The target is RPABC3, a subunit shared by DNA-directed RNA polymerases I, II and III, here from Taphrinomycotina fungi. Its binding site combines an exposed strand, hydrophobic patches and loops bearing charged residues.

Target sequence: MSESVLLDEIFTVTSVDKQKYQRVSRITAVSGQNDMNLTLDINSQIYPLEKDATFSLQITSNLNSPDLKEAADYIMYGKVYRVEEAKDEKVSVYVSFGGLLMAIEGSHRKLYRLSLDHVYLLLRR

Starting minibinder, 64 residues: MEEITAEEALELAKENEKFSEREIGKGNYYVQIFLESGESKIAKLKDEEEIEAIKELLEEVLEQ

Computed backbone of the complex, before any changes:
């Protein structure tokens, strides 16, 4: 895994719910190994994801690689604002992209590189 | 989708604490402004000056 890539996982959408804000949907998704749970706000009009869709999610510390920017379908800039230890070595990480939010829960082995710092979210279908 | 101008979006971003920017591949930049009513407005940014201005405002919002 590249030093700038903090998380790289494939998810399958389990639900899509419209949110308070127009054009925003909140999705839930599970990783391909069924060991991570994601909740993510997206602009569903620009980047529609439907139930059962698969997508690649990367979290990076920077976008210095132009290959990352060109490969991604949807990029947001944000900040990890909360990291919580849960029981059984599970970690929950919370990210804000301004008005859009993300929560991800999984093992410490998968999430340990995410700390209270600025990040980029990159989605690819 | 209700689309506004980049200038309108910049003014709204200065007045509102809830907005996000995003890049859709191939350099298509958007900013979405979230209003208290639940309404949102979106603008496409094509100028690097506009993109940098929005990024600076977002940095301020993300810093607590």
């Amino acid at each position: 895994m590249s030093e700038s890539v903090l998380l790289d996982e494939i998810f399958t959408v389990t639900s899509v719910d419209k949110q308070k804000y127009q054009r925003v949907s909140r999705i839930t998704a599970v990783s391909g190994q069924n060991d991570m749970n994601l909740t993510l706000d997206i602009n569903s009009q620009i980047y529609p994801l439907e139930k059962d869709a698969t997508f690649s999610l990367q979290i990076t510390s920077n976008l210095n690689s132009p290959d990352l920017k060109e490969a991604a379908d949807y990029i947001m800039y944000g900040k990890v604002y909360r990291v919580e230890e849960a029981k059984d070595e599970k970690v929950s990480v919370y990210v804000s992209f301004g008005g859009l939010l993300m929560a991800i829960e999984g093992s410490h082995r998968k999430l340990y590189r995410l700390s209270l710092d600025h990040v980029y979210l990159l989605l690819r279908r | 989708m209700e689309e506004i101008t980049a200038e309108e979006a910049l003014e709204l971003a200065k007045e509102n604490e809830k907005f996000s920017e995003r890049e859709i591949g191939k350099g298509n930049y958007y900013v979405q402004i979230f209003l208290e009513s639940g309404e949102s407005k979106i603008a496409k940014l094509k100028d690097e000056e506009e993109i940098e201005a929005i990024k600076e405002l977002l940095e301020e919002v993300l810093e607590q």

The binder's first strand pairs with the backbone around target I75, its second and third strands meet the region from target Y21 to V24, and its second helix lies over target Y77 to K79. Residues belong to the binder unless marked as the target's. All structures and outcomes here are computed predictions, not measurements. Each mutant is built on the working design, the best so far, and compared with it.

## Mutant 1

Problem: In the second helix, L57 has no stable target contact, while E63 forms a salt bridge with target K79 and a hydrogen bond to target H118. Should L57A with E63K be a priority to make?

Solution: No, predicted binding falls sharply, and the starting design stays. No reliable bound arrangement emerges. Lysine may repel target K79, and alanine may weaken the binder's own packing, but the effects cannot be separated.

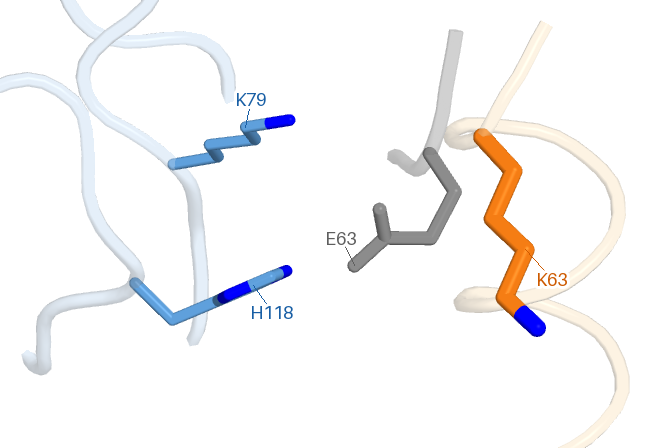
E63K laid onto the earlier design's pose near target K79 and H118, with the old side chain gray, the new one orange and target residues blue. Only one of the repeated predictions is pictured each time, with dashes for its possible hydrogen bonds; the discussion ignores those that don't recur across predictions.

## Mutant 2

Problem: On the same helix, E59 touches and hydrogen-bonds to target Y77, and L62 nestles against target Y77, G78, K79 and S96. Briefly, what do E59K and L62I do to binding?

Solution: They impair predicted binding and are dropped. The binder's placement becomes uncertain, so contacts cannot tell us whether the reversed charge or the reshaped hydrophobic side chain is responsible.

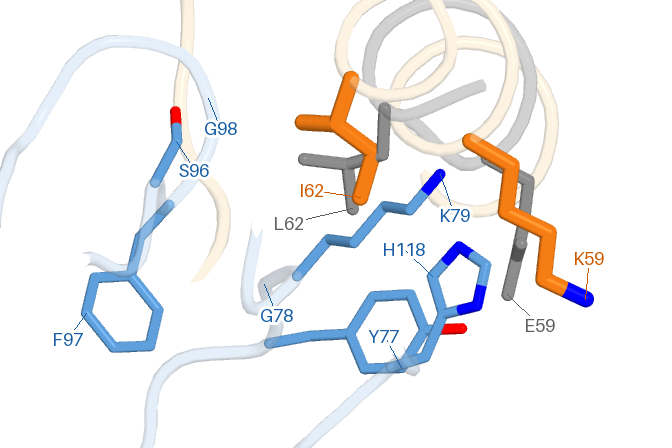
L62I and E59K beside target Y77, G78, K79, S96 and H118.

## Mutant 3

Problem: E59K again replaces the glutamate beside target Y77, now with E2I, at a loop position that only grazes target R23. Is binding lost?

Solution: No, predicted binding is about the same, and the working design stays. I2 makes no lasting contact, while K59 still leans on target Y77 without the hydrogen bond. That bond seems dispensable, making L62I the likelier cause of the previous loss.

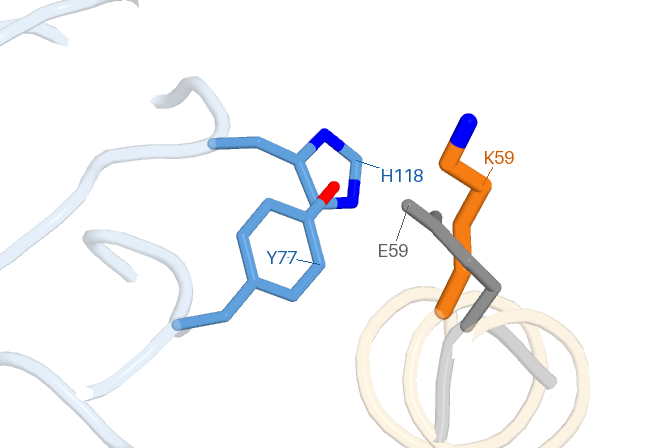
E59K beside target Y77 and H118.

## Mutant 4

Problem: In the first strand, R22 touches target N43 and Y74, hydrogen-bonding to the latter, and E23 pairs with target I75 and forms a salt bridge with target K69. Helix residue L58 skims target Y77, F97 and G98. How do R22S, E23R and L58Y alter recognition?

Solution: Predicted recognition improves greatly, and this becomes the working design. S22 still touches target Y74, and R23 keeps the backbone pairing without the salt bridge. Y58 rests against target Y77 and F97 and hydrogen-bonds to their backbones. Removing a long, charged side chain from the largely hydrophobic patch at position 22 may help, though no substitution is tested alone.

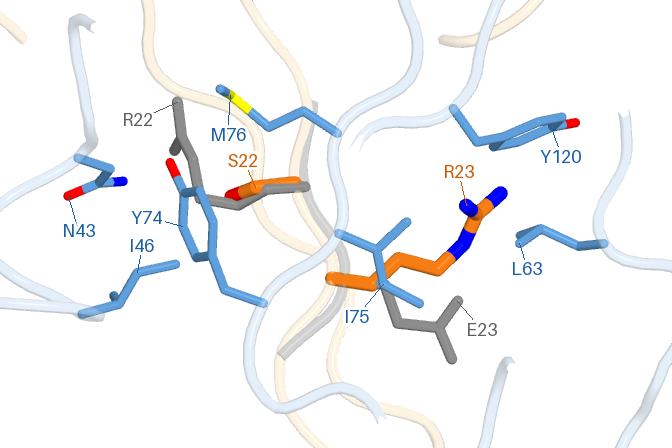
R22S and E23R among target N43, I46, L63, Y74 and I75.

## Mutant 5

Problem: R23 and third-strand G38 make backbone hydrogen bonds with target I75 and Q22, respectively, while second-strand L35 brushes target Y21. How should a mutant with R23V, L35V and G38W rank against the working design?

Solution: Far below it in predicted binding, so none is kept. Without a dependable model of the complex, the cause is open. Tryptophan might crowd the backbone pairing at position 38, or either valine might disturb its surroundings.

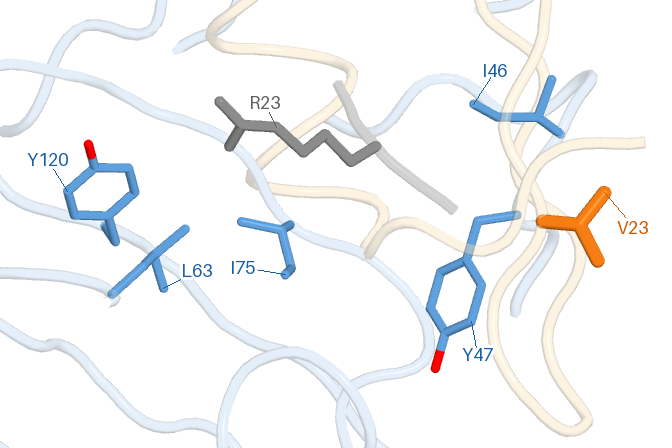
R23V laid onto the earlier design's pose near target L63, I75 and Y120.

## Mutant 6

Problem: S22 touches target Y74, and second-strand F34 sits among target Y21, V24, G99 and L100. Should S22I with F34L be considered a downgrade?

Solution: Yes, a large predicted downgrade, and the pair is discarded. I22 adds contacts with target N43 and I46, but L34 no longer reaches target V24. Leucine may fill this hydrophobic patch less well than an aromatic ring, outweighing anything isoleucine offers.

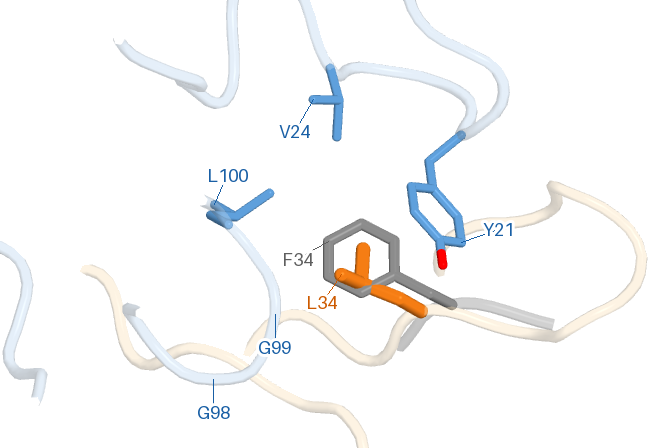
F34L among target Y21, V24, G99 and L100.

## Mutant 7

Problem: R23 pairs through its backbone with target I75, and L35 has only a glancing contact with target Y21. Does R23F with L35V deserve priority?

Solution: No, expected binding falls, and the working design stands. F23 keeps the pairing and lies against target L63 and I75, while V35 stays peripheral. Elsewhere, I24 loses target Y47 and K26 loses target E70. The strand may shift, or valine may support the fold less well.

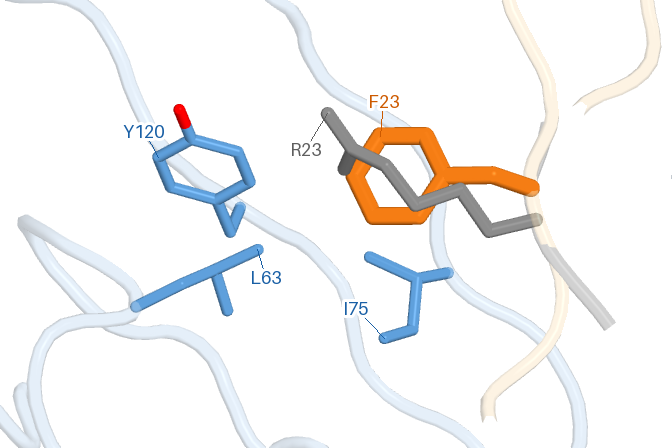
R23F beside target L63, I75 and Y120.

## Mutant 8

Problem: R23E restores the starting residue opposite target I75, and F34R replaces the ring lying among target Y21, V24, G99 and L100. In short, what happens to binding?

Solution: Predicted binding is severely impaired, and neither is retained. E23 regains the salt bridge with target K69. R34 hydrogen-bonds to the backbone of target G98 but loses target V24 and G99. A charge in this hydrophobic patch is probably costly, although the reversal at position 23 may contribute.

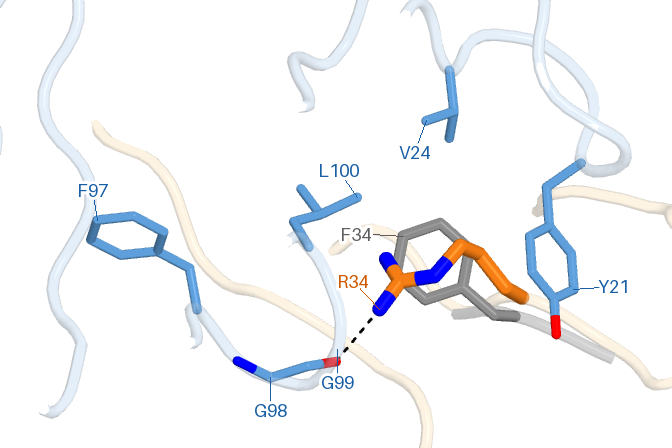
F34R among target Y21, V24, G98 and L100.

## Mutant 9

Problem: S22 rests on target Y74, and third-strand S40 hydrogen-bonds with target Q22 and R23. Is binding lost with S22V and S40T?

Solution: Yes, computed binding declines steeply, so both serines stay. V22 gains no new partner, while T40 keeps the bond to target Q22 but loses that to target R23. S20 also parts from target L100. Threonine's extra methyl may disturb a close fit, but these modest changes do not fully explain so large a drop.

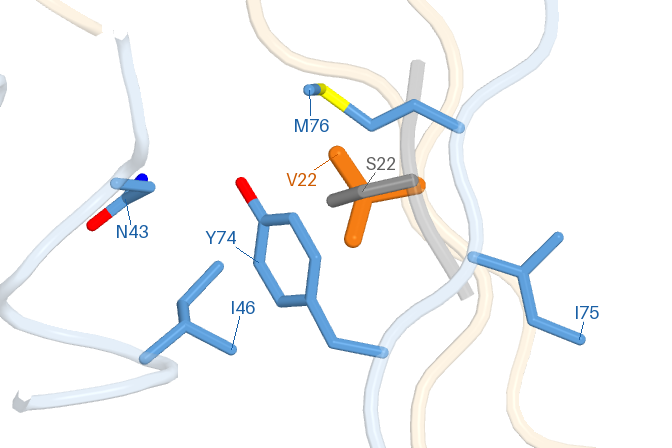
S22V among target N43, I46, Y74 and M76.

## Mutant 10

Problem: First-strand F19 lightly meets target F97, G98 and G99, while E63 engages target K79 and H118. How do F19H and E63D change recognition?

Solution: Modelled recognition worsens, and the pair is set aside. H19 remains a marginal contact. D63 keeps the salt bridge with target K79 but loses the packing there and the hydrogen bond to target H118, suggesting that glutamate's reach matters as well as its charge.

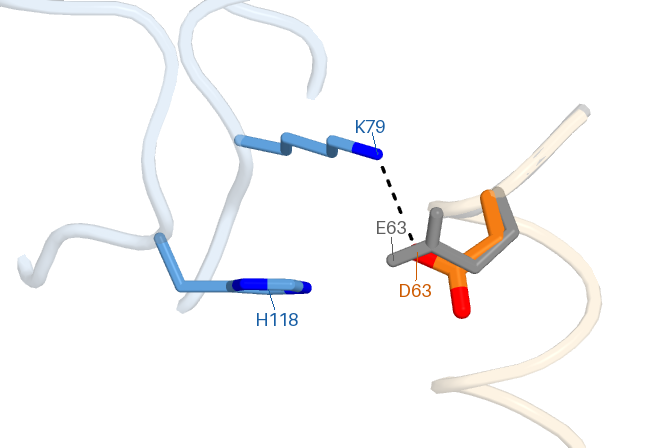
E63D beside target K79 and H118.

## Mutant 11

Problem: First-strand E21 hydrogen-bonds to the backbone of target Y77, and L35 grazes target Y21. Where does E21Y with L35Y rank against the working design?

Solution: Below it in predicted binding, so neither carries forward. Both new tyrosines make only faint contact, the bond from position 21 disappears, and I42 loses target R23 and Q45. The rings seem to add bulk without finding a surface to cover.

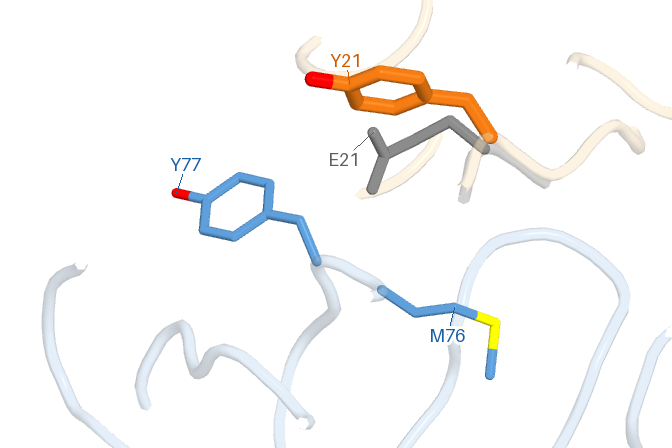
E21Y beside target M76 and Y77.

## Mutant 12

Problem: Along the first strand, S22 touches target Y74, and I24 lies against target I46 and Y47. Would S22I with I24N count as a downgrade?

Solution: No, it is a predicted upgrade and becomes the working design. I22 spans target N43, I46, Y74 and M76, N24 meets target D73, and S20 gains hydrogen bonds to the backbone of target F97 and G99. Isoleucine plausibly fills the hydrophobic patch while asparagine suits its polar border. This also points to F34L as the liability in mutant 6.

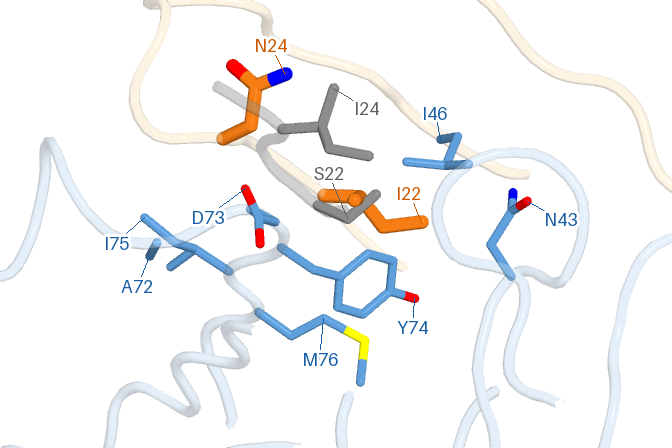
S22I and I24N among target N43, I46, D73, Y74 and M76.

## Mutant 13

Problem: R23 pairs with target I75, F34 covers target Y21, V24, G99 and L100, and Y58 bonds to the backbone of target Y77 and F97. Should we prioritize a mutant with R23Y, F34Q and Y58I?

Solution: No, predicted binding falls, and the working design holds. Y23 adds contact with target L63, but Q34 retains only target Y21, and I58 touches target Y77 without hydrogen bonds. Lost hydrophobic coverage at position 34 would fit the earlier results, though the other substitutions may share the cost.

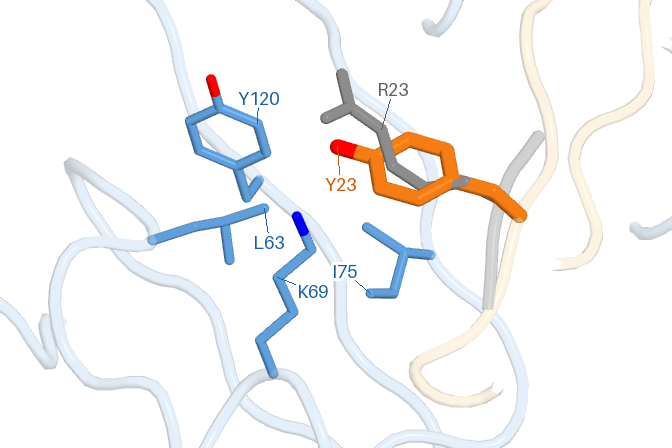
R23Y beside target L63, K69, I75 and Y120.

## Mutant 14

Problem: In the third strand, G38 pairs with the backbone of target Q22, and I42 leans on target R23. Briefly, how do G38D and I42L affect binding?

Solution: They have essentially no predicted effect and are not adopted. D38 trades the backbone bond for a salt bridge with target K20, and L42 additionally reaches target I46. E2 loses a salt bridge with target R23, so gains and losses may cancel.

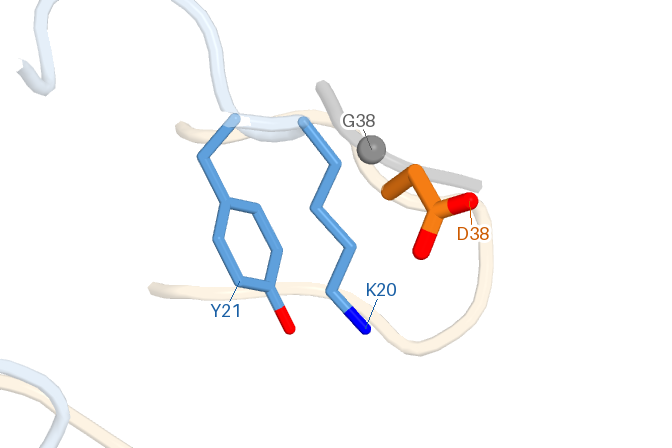
G38D beside target K20 and Y21.

## Mutant 15

Problem: E21 now rests against target Y77, second-strand Y30 contacts target I46, and L35 skims target Y21. Do E21A, Y30R and L35F cost binding?

Solution: Yes, expected binding declines, and all are left behind. A21 scarcely reaches the target, R30 still meets target I46, and F35 remains peripheral. Reduced packing at position 21 or a charge beside hydrophobic target I46 could be responsible, as could altered folding around position 35.

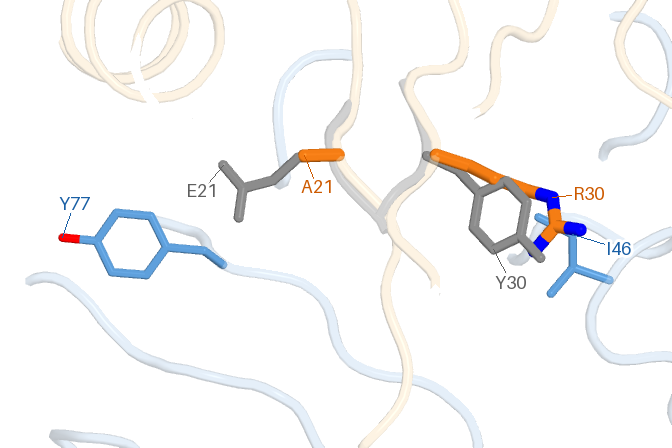
E21A and Y30R with target I46 and Y77.

## Mutant 16

Problem: S20 hydrogen-bonds to the backbone of target F97 and G99, F34 fills the patch around target V24, and E63 engages target K79 and H118. How do S20A, F34Y and E63H alter recognition?

Solution: Predicted recognition becomes much worse, and the working design is unchanged. A20 still touches target L100 but has no hydroxyl for those bonds. Y34 loses target G99, and H63 makes only faint contacts, with no salt bridge. The damage may accumulate across these sites.

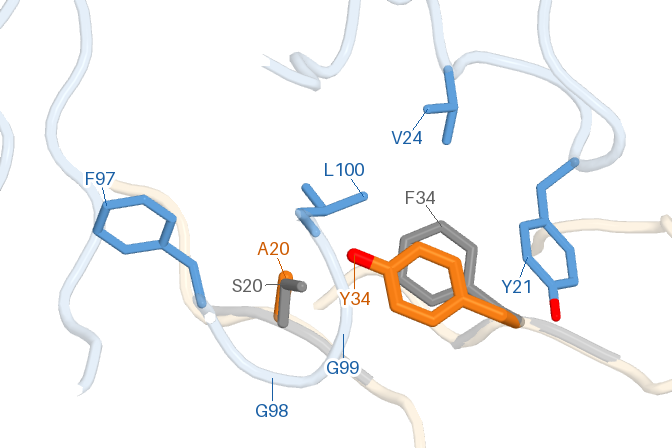
F34Y and S20A among target Y21, V24, F97, G99 and L100.

## Mutant 17

Problem: Loop residue G25 makes a backbone hydrogen bond with target A72, and L35 brushes target Y21. How should G25R with L35Y be ranked?

Solution: Below the working design in computed binding, so neither is kept. R25 gains a salt bridge with target D73 and bonds to the backbone of target A71 and D73, but approaches positively charged target R124. Y35 stays marginal. Repulsion, loss of glycine's flexibility or bulk at position 35 may outweigh the new bonds.

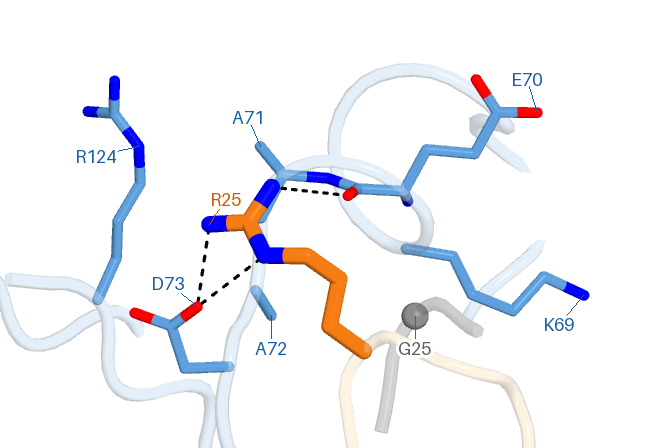
G25R near target A71, A72, D73 and R124.

## Mutant 18

Problem: I22 fits among target N43, I46, Y74 and M76, while E59 touches and hydrogen-bonds to target Y77. Is I22W with E59Y a downgrade?

Solution: Yes, a severe one in the prediction, and it is rejected. The binder can no longer be placed with confidence. Since position 59 appears to tolerate lysine, tryptophan overfilling the space at position 22 is the likelier cause, though tyrosine is not cleared.

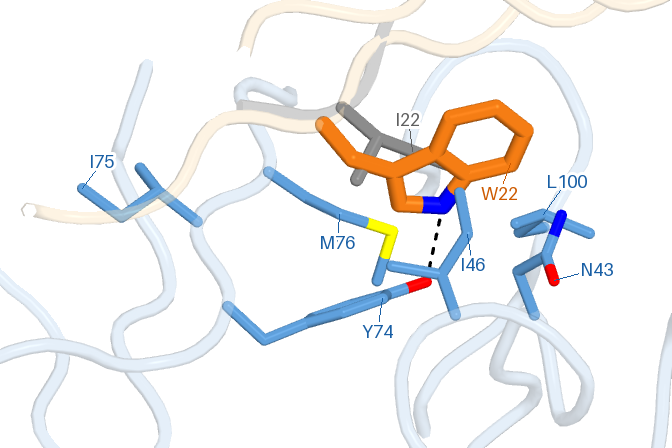
I22W among target N43, I46, Y74 and M76.

## Mutant 19

Problem: First-strand K18 grazes target Y21, while Y58 touches target Y77 and F97 and bonds to their backbones. Should K18L with Y58L be prioritized?

Solution: Yes, predicted binding rises, and both enter the working design. L18 only skims target Y21, G98 and G99, and L58 gives up tyrosine's bonds. However, S20 gains a bond to the backbone of target L100, K55 meets target Y77, and L62 regains target K79. The substitutions may let their neighbours settle more closely, which also cautions against crediting Y58 for mutant 4.

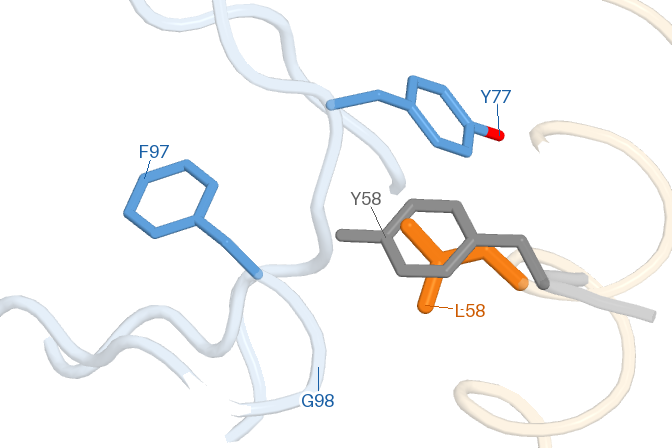
Y58L beside target Y77, F97 and G98.

## What the predictions favor

Mutant 19 is the best design overall, far above the start in predicted binding. It carries K18L, R22I, E23R and I24N, with position 58 back at its original leucine.

Final sequence: MEEITAEEALELAKENELFSEIRNGKGNYYVQIFLESGESKIAKLKDEEEIEAIKELLEEVLEQ

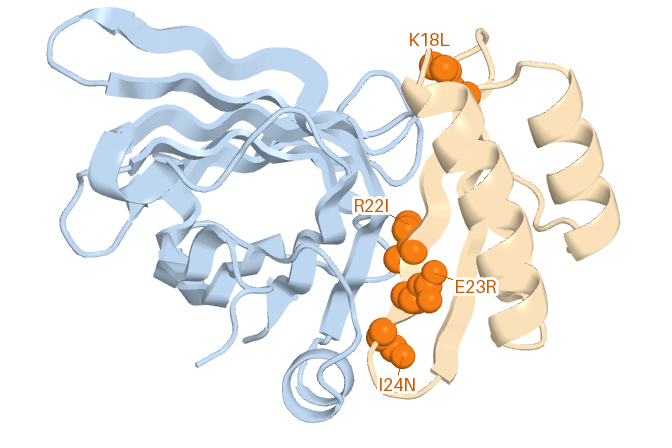
The whole final complex, with the target pale blue, the binder pale orange and side chains that differ from the start as orange spheres.

The predictions favor a first strand that pairs with the backbone of target I75, supported by well-fitted hydrophobic side chains. Because substitutions come in groups, individual preferences remain inferences. Isoleucine at 22 suits the patch around target I46, Y74 and M76, together with polar asparagine at 24. Phenylalanine at 34 covers target Y21, V24 and L100, and leucine at 62 seats the helix over target Y77 to K79.

Among polar residues, the predictions favor serine at 20 and 40 for bonds to the target's backbone, arginine at 23, and glutamate at 63 to reach both target K79 and H118. Positions 2, 42 and 59 seem more tolerant, and position 58 needs no hydrogen bond, at least alongside L18.

They argue against very bulky residues at 22, replacing F34, and shortening E63 or removing its negative charge. G25 and L35 are also safer kept: every mutant that changes either ranks lower, even though L35 hardly meets the target. Finally, avoid giving up a close hydrophobic fit just to add a salt bridge or hydrogen bond, since several mutants gain such bonds and still lose predicted binding.